Client: The target is a flavodoxin-like domain-containing protein from Pseudomonadota: MKLAILVGTMTGTAQLCAQEIELALDGDGVQVETLMMDKLHPSVFARRERVYLICTSTYGQGDVPDNAKAFYQALCSERPGLGGVRYGVFGLGDRTYVETFNFGGKRFDDILSELGAERIGERYTHDASSGTLPEELAVEWARKWLEKVRERLSQPA

The starting minibinder is: QLRLPDHWKDFSREERQQILKVIRESRREAFYANGGRPPPPFYDDGDSPPPQVQNFAYYFRLLR

The predicted pose of the binder on its target:
């Protein structure tokens, strides 16, 4: 199984979470690669043999992080067909922003599903105001999410 | 901004695990010292102003 973690971050917290997930999941028939979104174009999804994990923070009034903007905007403007693409979402936010909590991850979830990709499992929505550090919760969530990926991939299309 | 070292891919798996452990423990310590919130520059809630300074020297100093 191949997994690509696609990282959107302002300050590196989402990158830290992605590296924790990579080191925990890589091995035992799983090949994990972490890619920063500032290097990406929507053609990253052309490899249908991979499953994708969107790992992103939220910036400002619910925007995607700066390093994610060109990638997100290209998805919205070019609108590639993403049928057969499977993904999950690990999102960071803060509930003190009531109207826009975790919108960084939500925006990617919305556009990917609109273009025909399938989300596996629910979005993880970390709350910075909860008194928890996301890197301490990331591996447990990711292991449970990977189990859902394996269940989904064992089913007929 | 918190970024991994420029040569991250050149570190062995074991070295990367050690670096991440140090970062995690350091962030936990700072988190408790700051009343249950990470202090700058480690804070990235996505809805706050971005931290002004990324401190790679902090992480390299923690390496041996």
């Amino acid at each position: 199984m191949k997994l690509a973690i696609l990282v959107g971050t302002m300050t590196g917290t989402a990158q830290l979470c992605a590296q924790e997930i990579e080191l925990a999941l890589d091995g035992d028939g799983v090949q994990v690669e972490t890619l920063m979104m500032d290097k990406l174009h929507p053609s990253v999804f052309a490899r249908r043999e991979r499953v994708y994990l969107i790992c992103t923070s939220t910036y400002g009034q619910g925007d995607v992080p700066d390093n994610a903007k060109a990638f997100y905007q290209a998805l919205c403007s070019e609108r590639p067909g993403l049928g057969g693409v499977r993904y999950g979402v690990f999102g960071l936010g803060d509930r003190t922003y009531v109207e826009t909590f975790n919108f960084g991850g939500k925006r990617f979830d919305d556009i990917l599903s609109e273009l025909g990709a399938e989300r596996i499992g629910e979005r993880y929505t970390h709350d910075a105001s909860s008194g928890t550090l996301p890197e301490e919760l990331a591996v447990e969530w990711a292991r449970k999410w990977l189990e859902k990926v394996r269940e989904r991939l064992s089913q007929p299309a | 901004q918190l970024r991994l070292p420029d040569h991250w891919k050149d570190f062995s798996r074991e070295e990367r695990q050690q670096i991440l452990k140090v970062i995690r423990e350091s962030r936990r310590e700072a988190f408790y010292a700051n009343g249950g919130r990470p202090p700058p520059p480690f804070y990235d809630d996505g809805d706050s102003p971005p931290p002004q300074v990324q401190n790679f020297a902090y992480y390299f100093r923690l390496l041996r």

Consultant: All structures and binding outcomes here are computed, not measured.

Client: Take binder mutations L20→G/R37→E/Y43→F. L20 rests against target Q19, E20 and L23, Y43 against A128, and R37 has no steady partner. Does this variant bind more tightly than the baseline, our starting design?

Consultant: No, far less tightly by prediction, with no reliable pose. Glycine removes a contacting side chain and may destabilize the helix, though the mutations aren't tested separately.

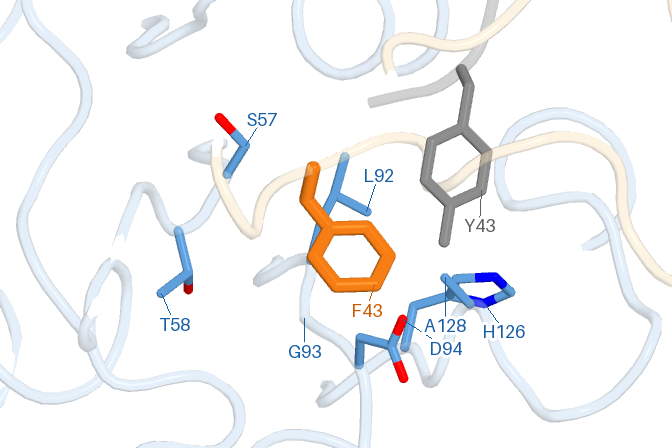
Y43→F overlaid on the earlier pose near target D94, H126 and A128, with the old side chain gray, the new orange and target residues blue. Each close-up shows one of several predicted models, with close polar atoms joined by dashes; the description keeps to bonds found in a majority of the models.

Client: Loop residue L4 touches target Q15 and Q19. I claim L4→I binds better. Agree?

Consultant: Agree, it is predicted to bind better and becomes the baseline. The pose shifts, and I4 also reaches target L16, plausibly through its branch near the backbone.

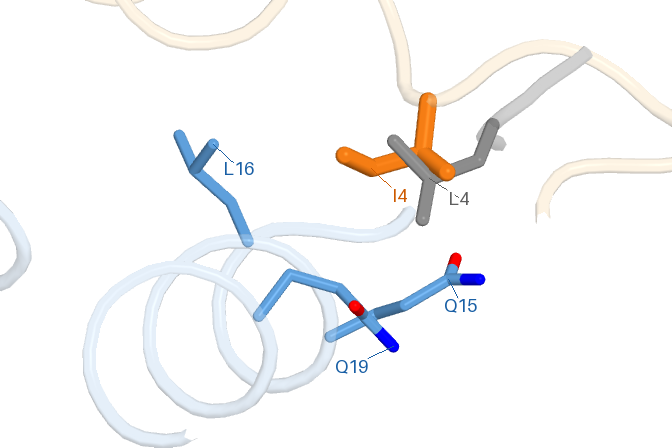
L4→I beside target Q15, L16 and Q19.

Client: R16 salt-bridges target E22, P41 grazes T11, and D45 hydrogen-bonds to T9, T13, A14 and G93. How does R16→Q/P41→Q/D45→T alter the interaction?

Consultant: The modelled interaction is enhanced, so all three carry forward. Q16 and Q41 make only glancing contact. In a shifted pose, T45 bonds backbone to backbone with target G60, and binder R13 takes over E22. No single mutation can be credited.

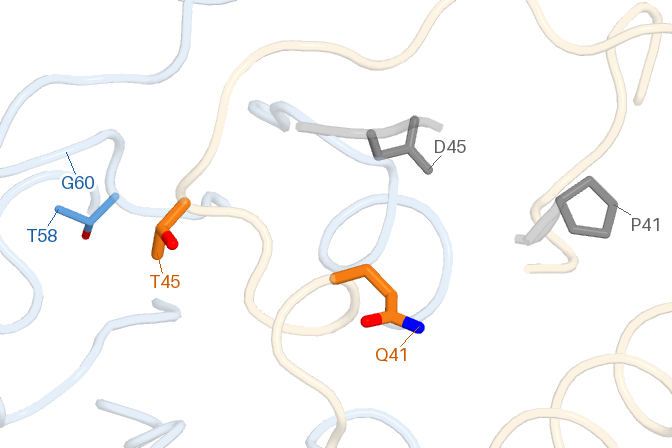
D45→T and P41→Q near target T58 and G60, with the old binder overlaid on the new pose.

Client: I4 touches target Q15, L16 and Q19. Is I4→L likely to gain or lose affinity?

Consultant: It is predicted to lose affinity. The pose shifts and leucine misses target L16, suggesting that side-chain shape matters here.

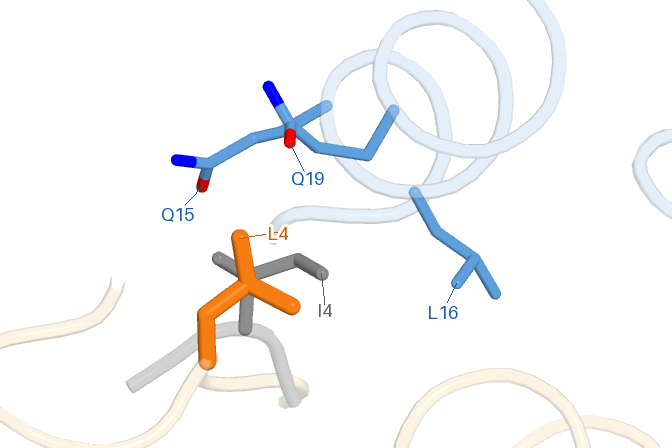
I4→L beside target Q15, L16 and Q19.

Client: Would I4→Q/R13→I/P38→E loosen the grip? Besides I4's contacts, R13 pairs with target E22 and D26, and P38 lies against G131 and L133.

Consultant: Yes, the predicted grip loosens greatly. Q4 has no steady contact, I13 touches target L23 but cannot form salt bridges, and E38 keeps only L133. Lost packing and charge pairing probably both contribute.

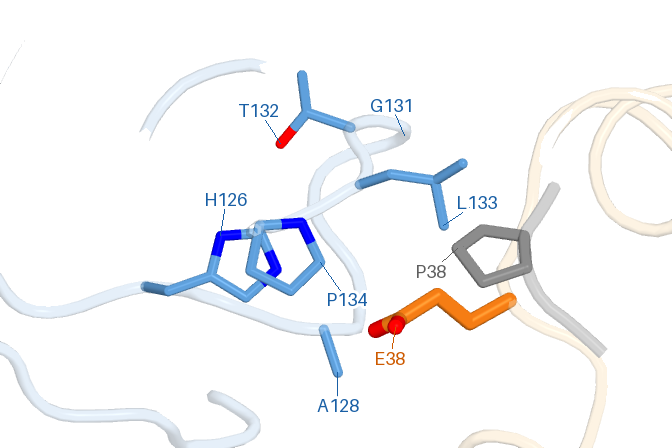
P38→E near target G131, T132 and L133.

Client: K9 brushes target T34, P38 meets G131 and L133, and D47 hydrogen-bonds to Y59. Does K9→E/P38→I/D47→E bind more tightly?

Consultant: No, less tightly in the prediction. E9 has no stable partner, I38 touches target A128, T132 and L133, and E47 lies against G60 and Y97. The lost hydrogen bonds to Y59 and G60 may outweigh that packing.

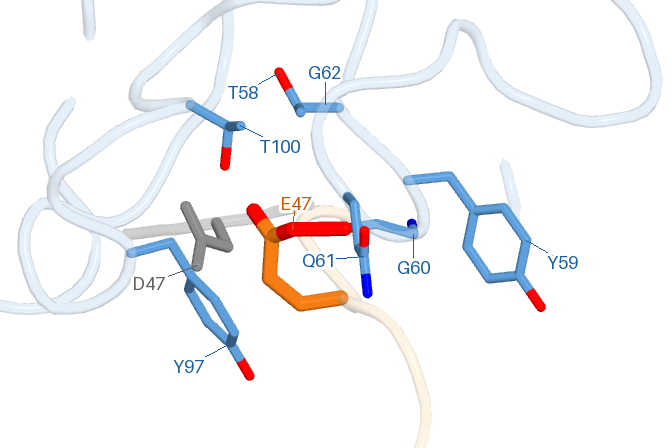
D47→E near target Y59, G60 and Y97, with the old binder overlaid on the new pose.

Client: R27 touches target L16 and salt-bridges E135, while T45 and S48 bond to the backbones of G60 and M10. I claim R27→W/T45→Q/S48→I binds better.

Consultant: Disagree; predicted binding is far worse, with no dependable pose. Tryptophan cannot replace the salt bridge, which is one possible cause.

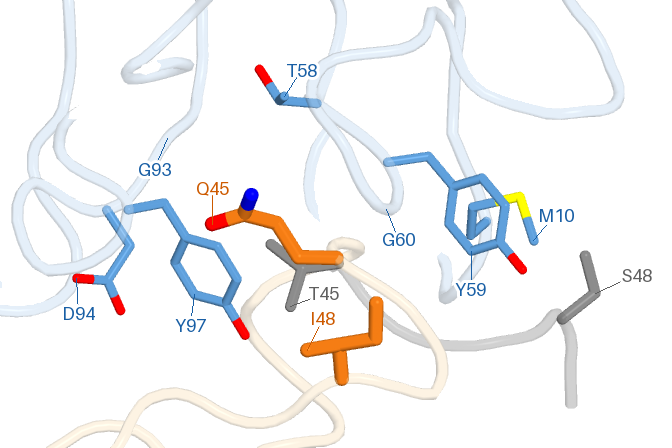
T45→Q and S48→I near target M10, Y59 and G60.

Client: Loop residue Q52 has no lasting target contact. What does Q52→I do to the interaction?

Consultant: The computed interaction is diminished. I52 makes no lasting contact either, but the pose shifts and hydrogen bonds to target Y59 and M10 disappear. Any effect seems indirect.

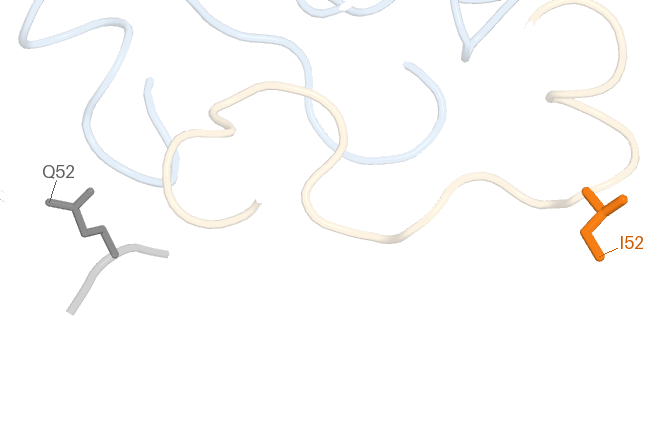
Q52→I, with the old binder overlaid on the new pose and no target residue close enough to draw.

Client: Q17 skims target L23, P38 meets G131 and L133, and S48 bonds to M10. Would Q17→R/P38→L/S48→K gain or lose affinity?

Consultant: Likely neither; predicted affinity holds, and the baseline stays. R17 still skims target L23, L38 keeps L133, and K48 loses M10. A new bond from binder R27 to target T13 may compensate.

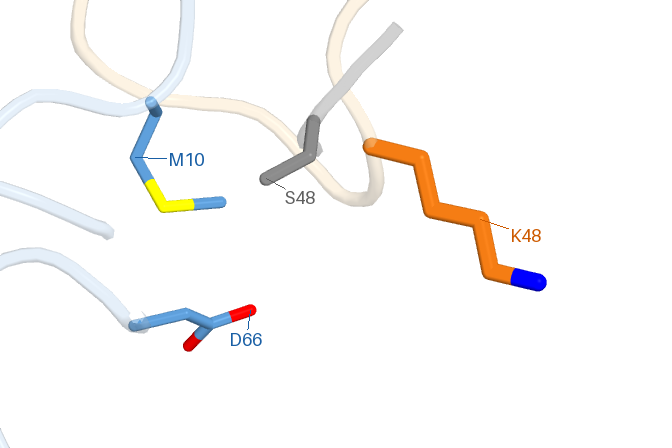
S48→K near target M10 and D66.

Client: Helix residue Q16 only grazes target L23. Would Q16→W lose grip?

Consultant: Yes, a great deal, by prediction. W16 settles against target Q19, while binder W8 loses its hydrogen bond and packing there, and I4 loses target L16. The bulky ring seems to displace better contacts.

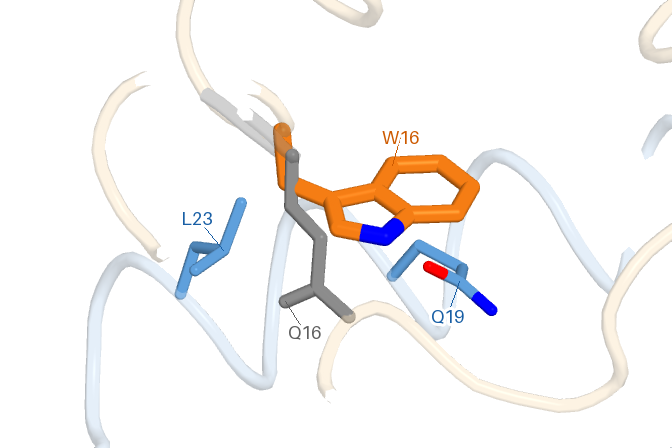
Q16→W beside target Q19 and L23.

Client: F31 covers target G131 and L133, T45 bonds to G60, and D47 to Y59. Does F31→V/T45→N/D47→K bind more tightly?

Consultant: Yes, more tightly as modelled, making it the baseline. V31 keeps target L133, N45 keeps the G60 backbone bond, and K47 salt-bridges D66. Binder R27 and Q41 gain bonds to target T13 and T11. The charge reversal plausibly helps, but isn't isolated.

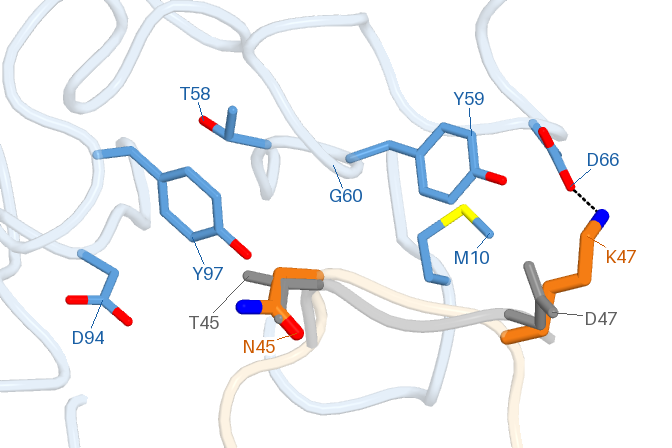
T45→N and D47→K near target Y59, G60 and D66.

Client: K9 brushes target E33 through L35, L20 meets Q19, E20 and L23, and I23 meets L16. I claim K9→Q/L20→Y/I23→V binds better.

Consultant: Disagree; it is predicted to bind much worse. Q9 loses its faint contacts, but Y20 and V23 keep their partners, so contacts explain little. The resized helix side chains may fit poorly.

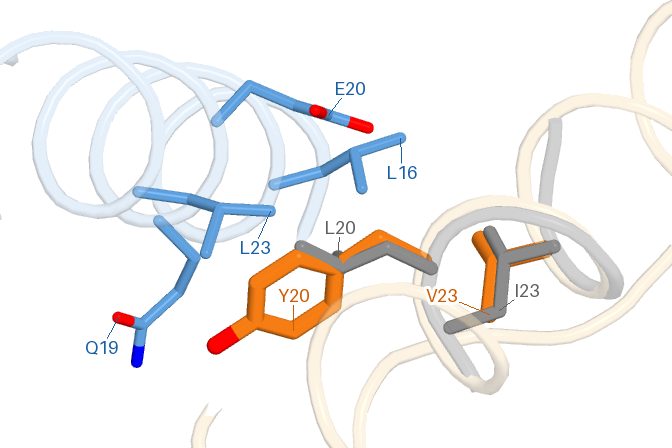
L20→Y and I23→V against target L16, Q19, E20 and L23.

Client: G46 lightly touches target M10, T11 and Y59. How does G46→V alter the interaction?

Consultant: The predicted interaction is essentially unaltered, so glycine stays. Valine skims the same residues, suggesting spare room but little to gain.

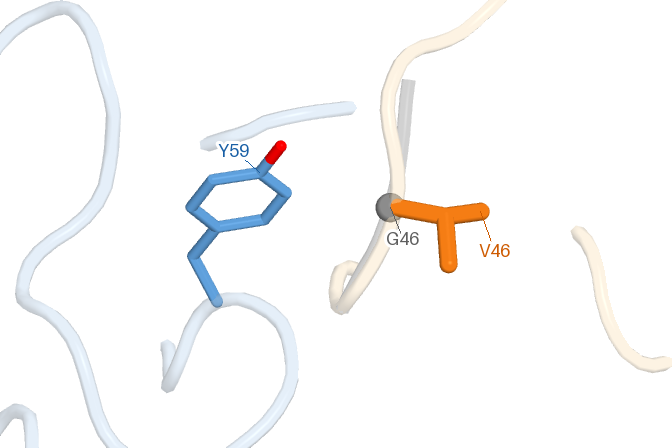
G46→V near target Y59.

Client: Q41's backbone bonds to target T11. Does Q41→A gain or lose affinity?

Consultant: Neither, by prediction, and glutamine stays. Alanine makes the same backbone bond, so the side chain appears dispensable.

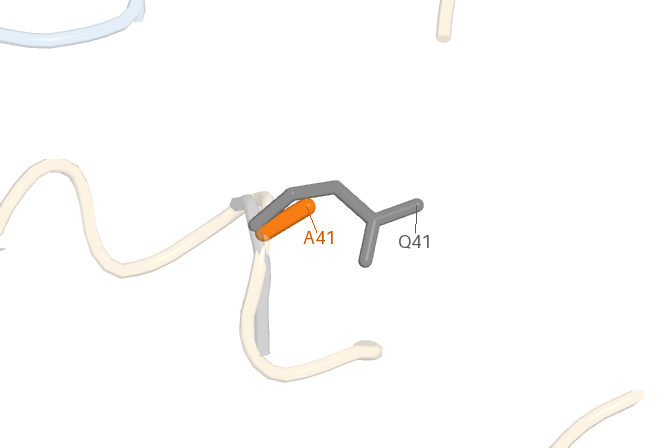
Q41→A, with no target residue close enough to draw.

Client: I4 touches target Q15, L16 and Q19, K9 brushes E33 through L35, and Y43 rests on A128. Would I4→L/K9→L/Y43→L lose grip?

Consultant: Yes, the modelled grip loosens. L4 again misses target L16, L9 has no steady partner, and L43 only grazes D94 and A128. Reduced packing is a plausible cause.

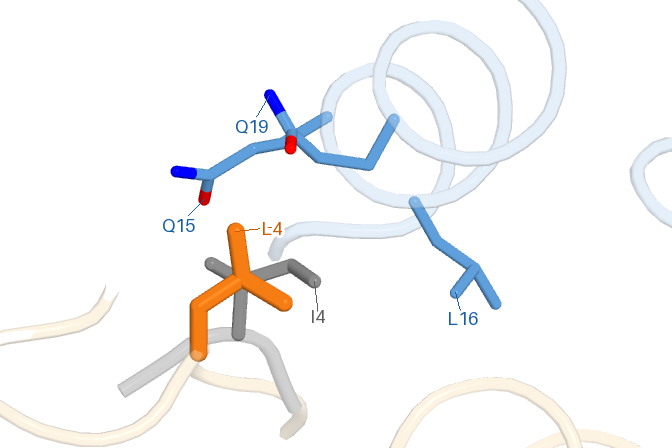
I4→L next to target Q15, L16 and Q19.

Client: Does I4→L/D10→E/Q17→R bind more tightly? I4 has those same partners, D10 has no steady one, and Q17 leans on target L23.

Consultant: No, the prediction is less tightly. E10 stays unengaged, R17 merely skims target L23, and L4 misses L16, consistent with leucine's cost on its own.

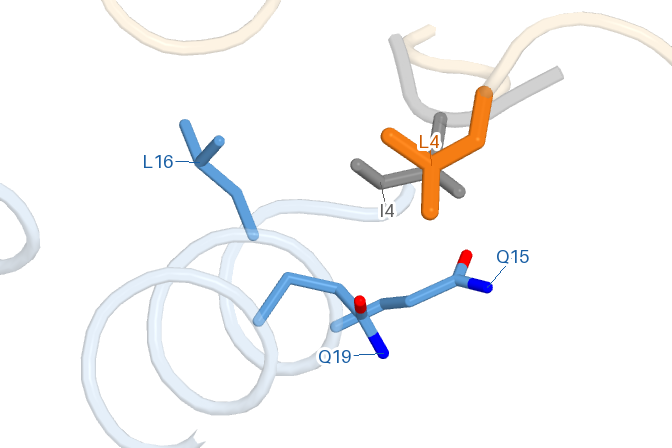
I4→L facing target Q15, L16 and Q19.

Client: Alongside I4's contacts, R28 salt-bridges target E136, and F42 touches L133 and bonds through its backbone to T13. I claim I4→V/R28→H/F42→H binds better.

Consultant: Disagree; computed binding is far worse. V4 and H42 keep their partners, but the shorter, mostly neutral H28 loses the salt bridge. That is a likely contributor, though not separately tested.

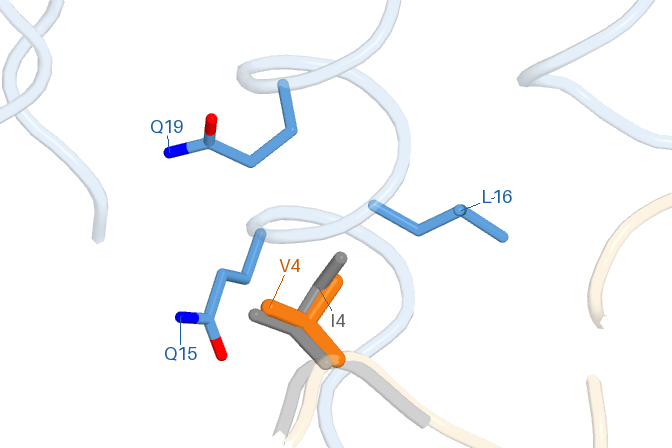
I4→V beside target Q15, L16 and Q19.

Client: Which design is best overall?

Consultant: The one carrying L4→I/R16→Q/F31→V/P41→Q/D45→N/D47→K, confidently modelled and predicted to bind far better than the start: QLRIPDHWKDFSREEQQQILKVIRESRREAVYANGGRPPPQFYDNGKSPPPQVQNFAYYFRLLR

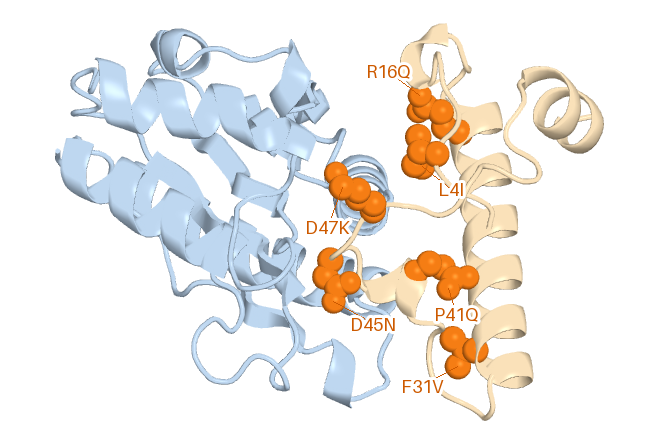
The final complex, target pale blue and binder pale orange, with side chains that differ from the start as orange spheres.

Client: What does this target want from a binder?

Consultant: The predictions favor close packing along the target helix bearing L16, Q19 and L23: isoleucine rather than leucine at binder position 4, supported by W8, L20 and I23. They also favor positive partners for the target's acids: R13 for E22 and D26, R24 for E20, R27 for E135, R28 for E136, and K47 for D66. Much of that evidence comes from combined mutations.

Binder V31, P38 and F42 give target L133 nonpolar cover. In the binder's loop, D44 hydrogen-bonds to target T9, T11, S57 and nearby backbone, while positions 41, 42 and 45 bond through their own backbones. Alanine at 41 and valine at 46 are tolerated.

The predictions argue against tryptophan at 16, isoleucine at 52 despite its lack of steady contact and, less certainly, resizing L20 or I23 or replacing the arginines at 13, 27 and 28.